# Nanobody variants against NAD(P) transhydrogenase subunit beta

The nanobody covers a mostly helical surface of NAD(P) transhydrogenase subunit beta, where aliphatic side chains lie among acidic and polar ones. The structures and binding outcomes here are all model predictions, and experiments might show something different.

Target sequence: MLIKIDETLAKQVCDELHIDETDEELATVTALLNGSQAIIDDSIELAIYPDIVDNPLYTRAIITLCQSLYYDRNLATGQPKAVILMVDHLNSICLAKEADTDGSK

Starting nanobody: QVQLVESGGGLVQPGGSLRLSCAASGFPFSLSIMTWVRQAPGKGPEWIAVIMAGGTQYRTDSTKGRFTISRDNAKNTLYLQMTSLKPEDTALYYCAKIRLLRRGIVYRGPGTQVTVSS

Predicted starting complex, target first:
Amino acid sequence: MLIKIDETLAKQVCDELHIDETDEELATVTALLNGSQAIIDDSIELAIYPDIVDNPLYTRAIITLCQSLYYDRNLATGQPKAVILMVDHLNSICLAKEADTDGSK
Amino acid sequence: QVQLVESGGGLVQPGGSLRLSCAASGFPFSLSIMTWVRQAPGKGPEWIAVIMAGGTQYRTDSTKGRFTISRDNAKNTLYLQMTSLKPEDTALYYCAKIRLLRRGIVYRGPGTQVTVSS
Repeated sequence: MLIKIDETLAKQVCDELHIDETDEELATVTALLNGSQAIIDDSIELAIYPDIVDNPLYTRAIITLCQSLYYDRNLATGQPKAVILMVDHLNSICLAKEADTDGSK
Repeated sequence: QVQLVESGGGLVQPGGSLRLSCAASGFPFSLSIMTWVRQAPGKGPEWIAVIMAGGTQYRTDSTKGRFTISRDNAKNTLYLQMTSLKPEDTALYYCAKIRLLRRGIVYRGPGTQVTVSS
């Protein structure tokens, strides 16, 4: 719960999509980023390893999902495959950290 | 609202096969870690298999490769292919979304009954 969606991230999404940073677009992208973060947070094992949010793939998953939703609000083509793979990788890291905790004593 | 609805159960002879389906809605199924669990009369719940969002699986030894978990993320559907069924496979089978931590159940369905009998 320490990661905040901020204006810097919203501007990054606009730049990657090649859209203008109008007040309307920033508001739209910010709302989609907040929704995407909620989905990603519910999909990864944060309770096992909260520091997983520092992995660059965590932020990339949120951005990628946001970008897909920008053009396809219903995800008519399904969840982006890249997001599925990033979520699996993040969870594999979380699982490995639980195993290390058992062995650290 | 979250729904998990199992189907495909029924009465089958020993040695037979069944395919169970679990239709999911109301949550991001394609990003979720899913499992099948069975509960026989008078016994506690028994985990059969876990499948990650991208398809990596973890199975128990108790079914000895007779059961295969799979998913179709485009259809939001989880499957359990059961072969070489035995009377001891008789149980209520349900699907669930889980967390890996202590295999905690987040959502579960009401289940579908599988009965293996002559």

Numbering is sequential along each chain and follows no antibody scheme. At the start, the binder's CDR1 lies against target Ser43, Gln79, Val83, Ile84 and Val87. The CDR2 backbone hydrogen-bonds to target Asp88, while CDR3 meets target Asp42, Glu45, Ile48 and Leu95. Each trial edits the best design so far, called the reference, and is compared with it.

## Trial 1: leucine 31 to aspartate

Changing leucine 31 to aspartate gives a design that ranks far lower, so the start remains the reference. Binder Leu31, in CDR1, nestles against target Ser43, Gln79, Val83, Ile84 and Val87. The variant has no reliable placement, probably because burying a carboxylate in this largely nonpolar patch is costly.

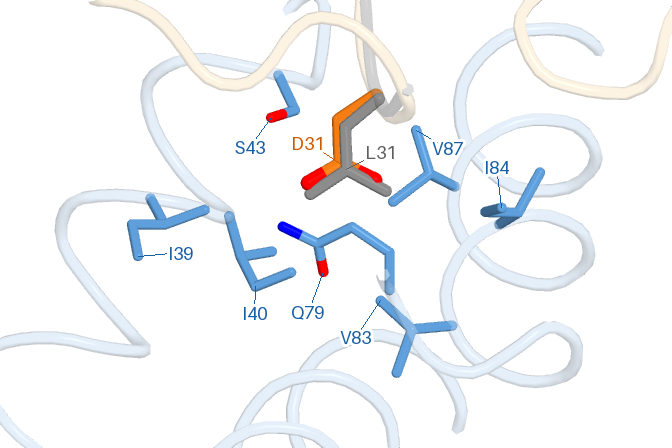
Leucine 31 (gray) to aspartate (orange), overlaid on the reference pose, with target residues including Ser43, Val83 and Val87 in blue. Here and below, any dashes link polar atoms that lie close in one sampled model; the text counts only contacts that most of the models share.

## Trial 2: leucine 31 to methionine

With leucine 31 to methionine, the nanobody is predicted to bind far worse, and the edit is dropped. Methionine is hydrophobic too, yet no dependable complex emerges. The patch around target Val83 may need leucine's compact, branched shape as well as its nonpolar character.

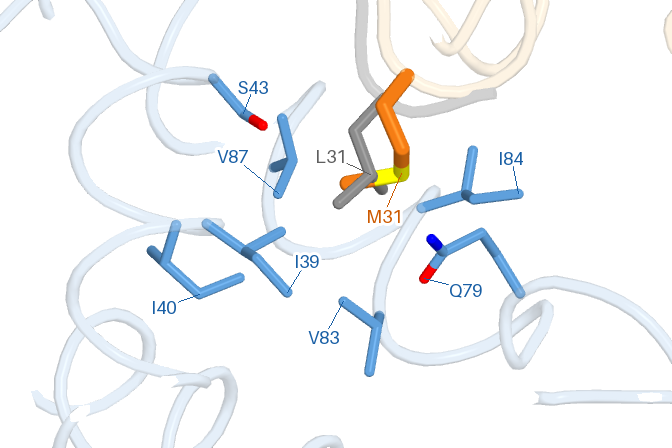
Leucine 31 to methionine, with target Gln79, Val83, Ile84 and Val87.

## Trial 3: methionine 52 to valine

Methionine 52 to valine underperforms heavily in silico and is not kept. Binder Met52, in CDR2, only grazes target Asp88 and Asn91, and the variant's position is uncertain. Such light contacts do not explain the drop, though a short side chain that branches next to the backbone may suit this loop poorly.

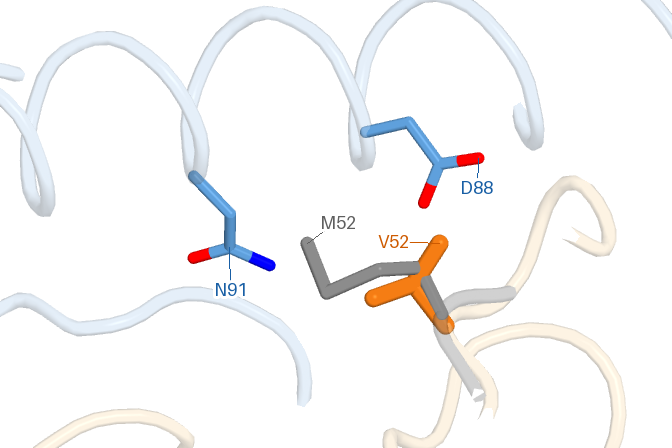
Methionine 52 to valine, beside target Asp88 and Asn91.

## Trial 4: glycine 54 to arginine and tyrosine 58 to leucine

Together, glycine 54 to arginine and tyrosine 58 to leucine rank lower, leaving the reference unchanged. In CDR2, the Gly54 backbone hydrogen-bonds to target Asp88, and binder Tyr58 brushes target Leu95. The variant cannot be placed with confidence. Losing glycine's flexibility could disturb the bond, but either edit may be responsible.

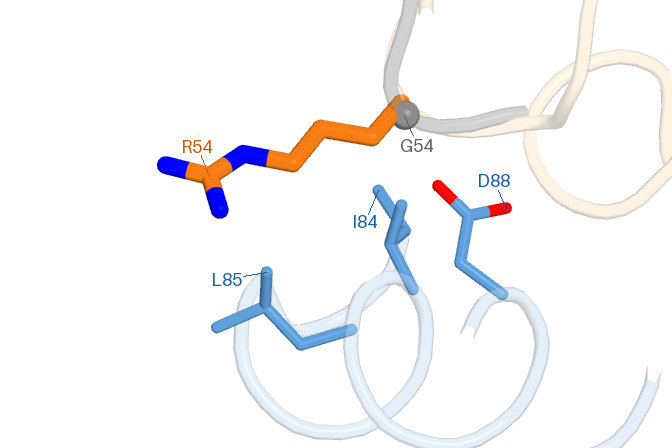
Glycine 54 to arginine, near target Ile84, Leu85 and Asp88.

## Trial 5: leucine 31 to phenylalanine

The leucine 31 to phenylalanine variant is expected to be a much weaker binder and is set aside. Leucine's fit against target Val83, Ile84 and Val87 gives way to an unresolved binding mode. A rigid aromatic ring may be too large or too flat for this spot.

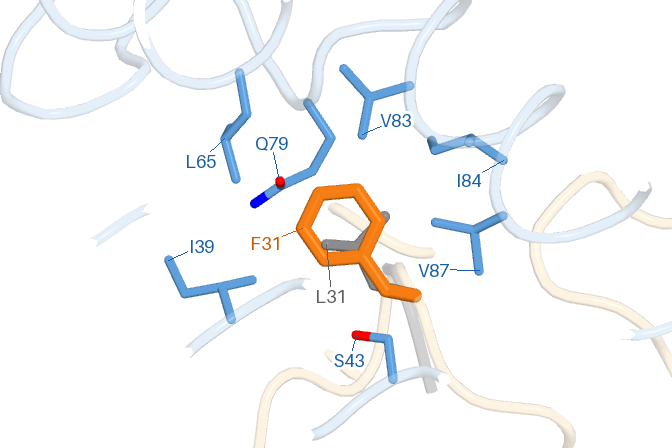
Leucine 31 to phenylalanine, among target Ile39, Leu65, Val83 and Val87.

## Trial 6: leucine 31 to tryptophan and leucine 101 to valine

Pairing leucine 31 to tryptophan with leucine 101 to valine ranks far lower, and neither edit is kept. In the reference, binder Leu31 occupies the patch around target Val83, and Leu101 in CDR3 rests on target Ile48. The variant yields no trustworthy arrangement. Tryptophan's bulk is a plausible cause, although the valine is not tested alone.

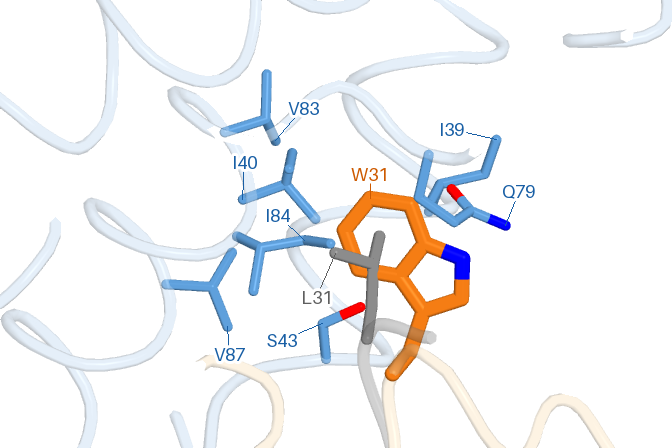
Leucine 31 to tryptophan, with target Ile39, Ser43, Val83 and Ile84.

## Trial 7: methionine 52 to phenylalanine and leucine 100 to phenylalanine

The design combining methionine 52 to phenylalanine and leucine 100 to phenylalanine is predicted to bind better and becomes the reference. Where methionine makes only light contact, binder Phe52 lies across target Asp88, Asn91, Ser92 and Leu95. In CDR3, Phe100 merely skims target Glu98, giving up leucine's backbone hydrogen bond to target Glu45 and its contacts with Glu45 and Leu95.

Elsewhere, binder Pro28 gains contact with target Asp42, binder Lys97 hydrogen-bonds to that residue's backbone, and binder Ile33 reaches target Leu95. Binder Ser30 leaves target Gln79. Broader coverage of the helix by Phe52 could explain the gain, but the two edits cannot be separated.

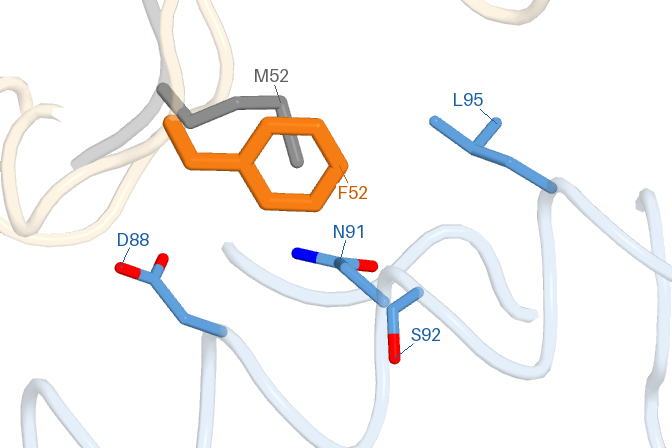
Methionine 52 to phenylalanine, with target Asp88, Asn91, Ser92 and Leu95.

## Trial 8: arginine 103 to phenylalanine

In silico, arginine 103 to phenylalanine underperforms by a wide margin, so arginine stays. This CDR3 residue has no lasting contact with the target, and the variant has no well-defined pose, so contacts do not explain the result. Arginine may support the loop's shape or complement the acidic surface from a distance.

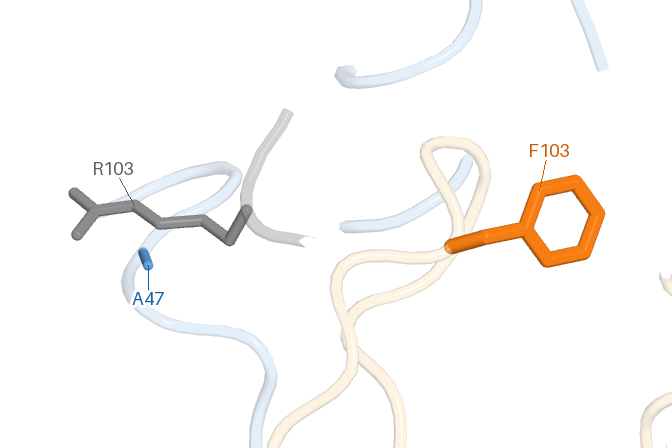
Arginine 103 to phenylalanine, overlaid on the reference pose near target Ala47.

## Trial 9: leucine 31 to glutamine

Far worse binding is predicted for leucine 31 to glutamine, and the reference stands. Binder Leu31 here touches target Ser43, Gln79, Val83 and Ile84, whereas the variant finds no convincing position. Glutamine is uncharged and similar in size, but its amide is probably too polar for these aliphatic neighbors.

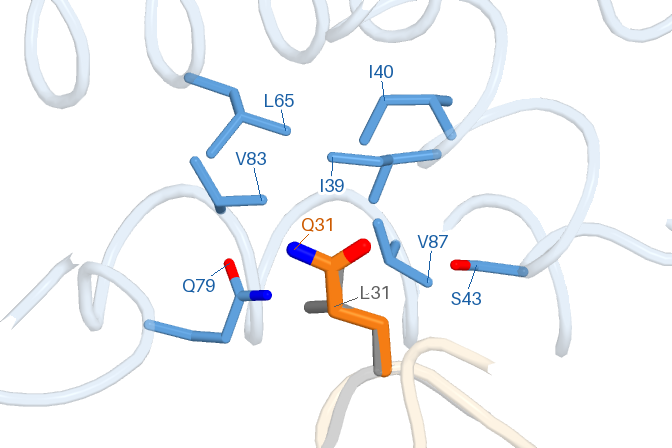
Leucine 31 to glutamine, overlaid on the reference pose with target Ser43, Gln79 and Val83.

## Trial 10: isoleucine 98 to lysine

Isoleucine 98 to lysine outperforms the reference in silico and is carried forward. Binder Ile98, in CDR3, hardly reaches target Glu45. Lysine lies against that residue and hydrogen-bonds to the backbone of target Asp42, while binder Phe100 gains contact with target Ile48. A long side chain ending in a positive hydrogen-bond donor seems well matched to this acidic stretch.

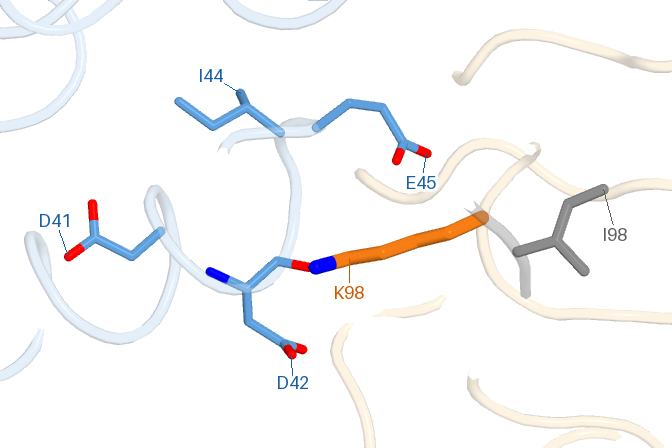
Isoleucine 98 to lysine, beside target Asp41, Asp42, Ile44 and Glu45.

## Trial 11: leucine 101 to glutamine

Leucine 101 to glutamine ranks about level with the reference and is not adopted. Binder Leu101 now leans on target Glu98 and hydrogen-bonds to it through its own backbone. Glutamine holds no steady contact, and binder Phe100 loses touch with target Ala47. These interactions appear to contribute little.

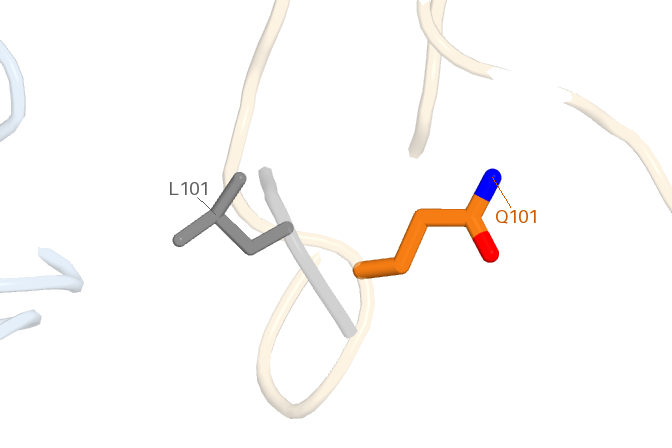
Leucine 101 to glutamine, with the reference binder overlaid on the new pose and no target residue near enough to draw.

## Trial 12: leucine 101 to histidine

Predicted binding is essentially unchanged by leucine 101 to histidine, so leucine remains. Histidine touches target Ile48 and Glu98 but lacks the backbone bond to the latter. Binder Ile33 parts from target Leu95, and binder Phe100 from target Ala47 and Ile48. This part of CDR3 seems able to trade contacts at little cost.

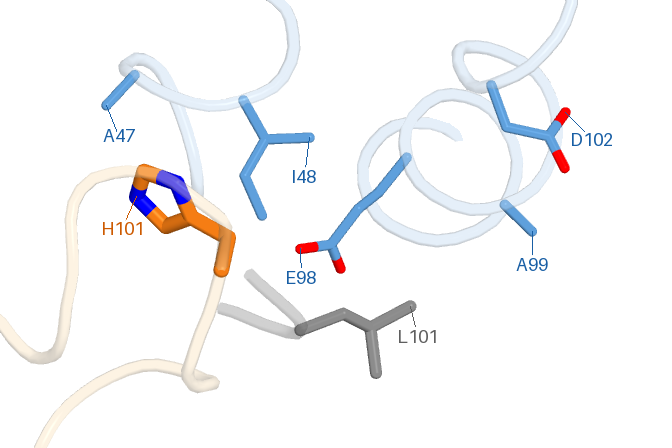
Leucine 101 to histidine, with target Ala47, Ile48, Glu98 and Asp102.

## Trial 13: phenylalanine 52 to leucine

Phenylalanine 52 to leucine performs about equally in silico, and the reference keeps phenylalanine. Of the ring's contacts, leucine retains only target Asp88. Binder Tyr58 settles against target Leu95 as binder Ile33 leaves it, and binder Phe100 loses target Ile48. An aromatic ring appears optional at position 52, perhaps because Tyr58 compensates.

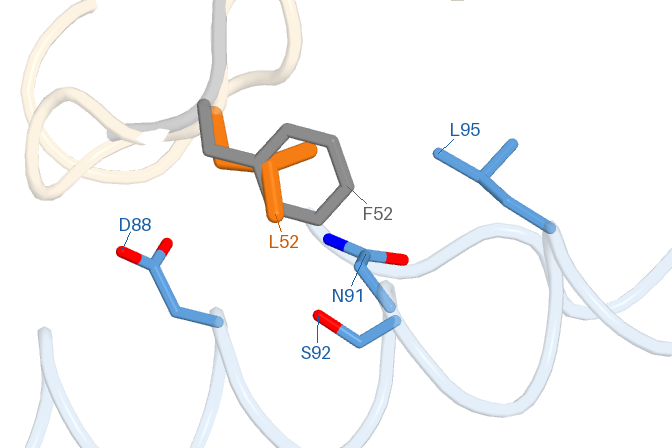
Phenylalanine 52 to leucine, facing target Asp88, Asn91, Ser92 and Leu95.

## Trial 14: alanine 53 to leucine

A much weaker binder is expected from alanine 53 to leucine, which is discarded. The backbone of Ala53, in CDR2, hydrogen-bonds to target Asp88, and the variant has no credible bound geometry. With the loop so close to the helix, a larger side chain probably cannot fit without disrupting that bond.

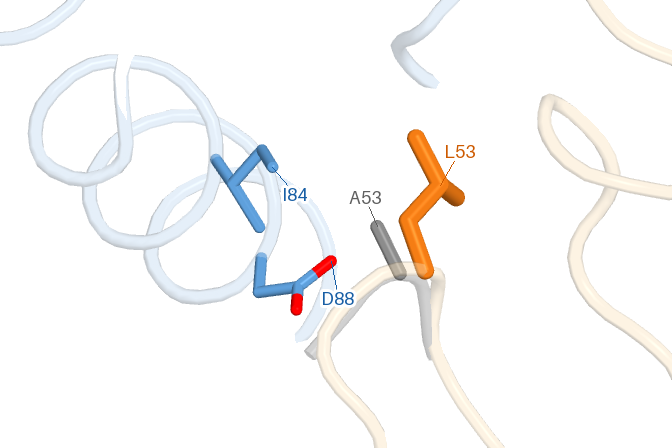
Alanine 53 to leucine, next to target Ile84 and Asp88.

## Trial 15: leucine 31 to phenylalanine and lysine 98 to valine

Leucine 31 to phenylalanine with lysine 98 to valine ranks far lower, and both edits are dropped. Binder Phe31 keeps leucine's contacts with target Gln79, Val83 and Ile84 and adds Ile39, while binder Ser30 regains target Gln79. Binder Val98 still touches target Glu45 but loses the bond to the target's Asp42 backbone. That loss may matter, although phenylalanine alone also fares poorly in trial 5. Added contacts need not mean a better fit.

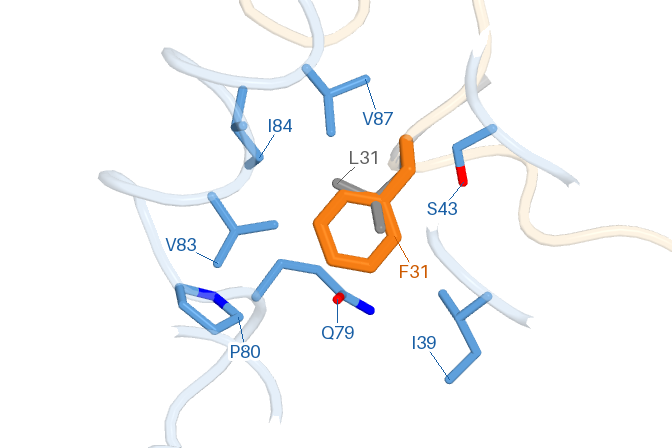
Leucine 31 to phenylalanine, with target Ile39, Gln79, Val83 and Ile84.

## Trial 16: isoleucine 33 to threonine

After isoleucine 33 to threonine, the design is predicted to bind far worse, so isoleucine is retained. Binder Ile33, in CDR1, sits against target Asn91 and Leu95. Threonine instead hydrogen-bonds to Asn91, and binder Tyr58 picks up Leu95. Other variants lose the contact between Ile33 and Leu95 without penalty, so the likelier cost is putting a smaller, polar group in a sheltered position.

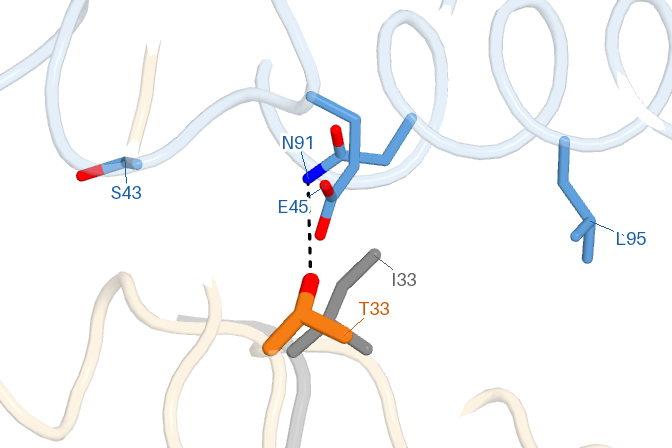
Isoleucine 33 to threonine, among target Ser43, Glu45, Asn91 and Leu95.

## Trial 17: proline 28 to threonine

Proline 28 to threonine ranks higher and gives the new reference. Binder Pro28 touches target Ile39 and Asp42, while threonine keeps only Ile39. Further along CDR1, Ser30 now touches and hydrogen-bonds to target Gln79, and Leu31 regains target Val87, although Ile33 loses target Leu95. Removing proline's backbone constraint may let the loop seat itself better.

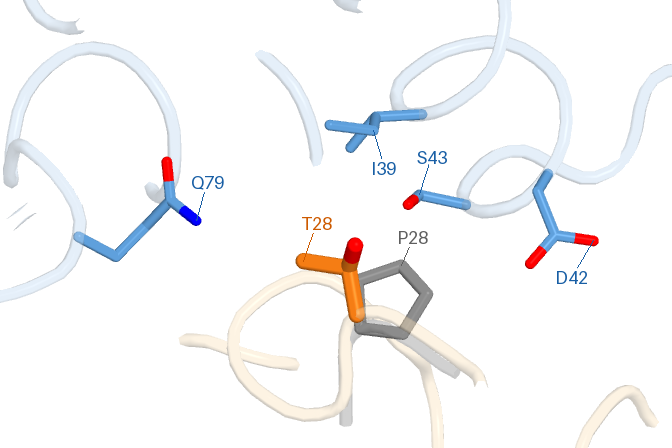
Proline 28 to threonine, with target Ile39, Asp42, Ser43 and Gln79.

## The final design

The best design overall comes from trial 17. It carries proline 28 to threonine, methionine 52 to phenylalanine, isoleucine 98 to lysine and leucine 100 to phenylalanine. It ranks far higher than the start, and its interface is predicted with confidence.

Final nanobody: QVQLVESGGGLVQPGGSLRLSCAASGFTFSLSIMTWVRQAPGKGPEWIAVIFAGGTQYRTDSTKGRFTISRDNAKNTLYLQMTSLKPEDTALYYCAKKRFLRRGIVYRGPGTQVTVSS

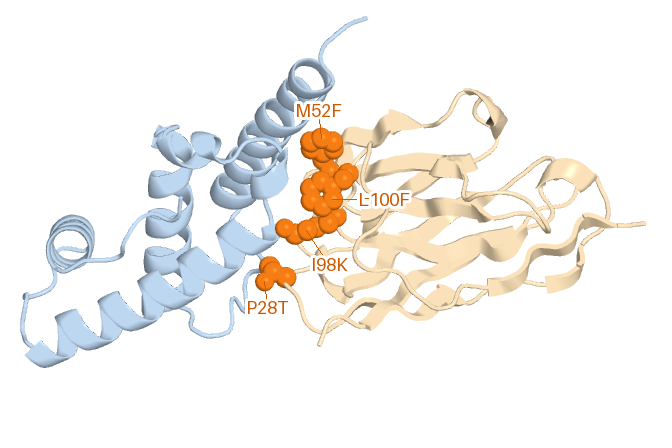
The final complex, with the target pale blue, the binder pale orange and the side chains that differ from the start as orange spheres.

## What this target wants from a binder

In CDR1, the predictions favor leucine at position 31, set against target Gln79, Val83, Ile84 and Val87. Every design with a replacement there ranks far lower, whether charged, polar, aromatic or methionine. They also favor threonine over proline at 28, with Ser30 bonding to target Gln79, and nonpolar isoleucine over threonine at 33, beside target Asn91.

In CDR2, the favored designs keep small residues at 53 and 54, whose backbones bond to target Asp88, and bulk at 53 is best avoided. Position 52 accepts phenylalanine or leucine against the target helix, whereas valine fares poorly.

In CDR3, the predictions favor positive side chains facing the acidic surface. In the final complex, binder Lys97 forms a salt bridge with target Asp42, and binder Arg102 forms one with target Asp102. Lysine is preferred to isoleucine at binder position 98, although its contacts are not among the main ones in that complex. Binder position 101 tolerates glutamine or histidine, while binder Arg103 is worth keeping despite its lack of a steady contact.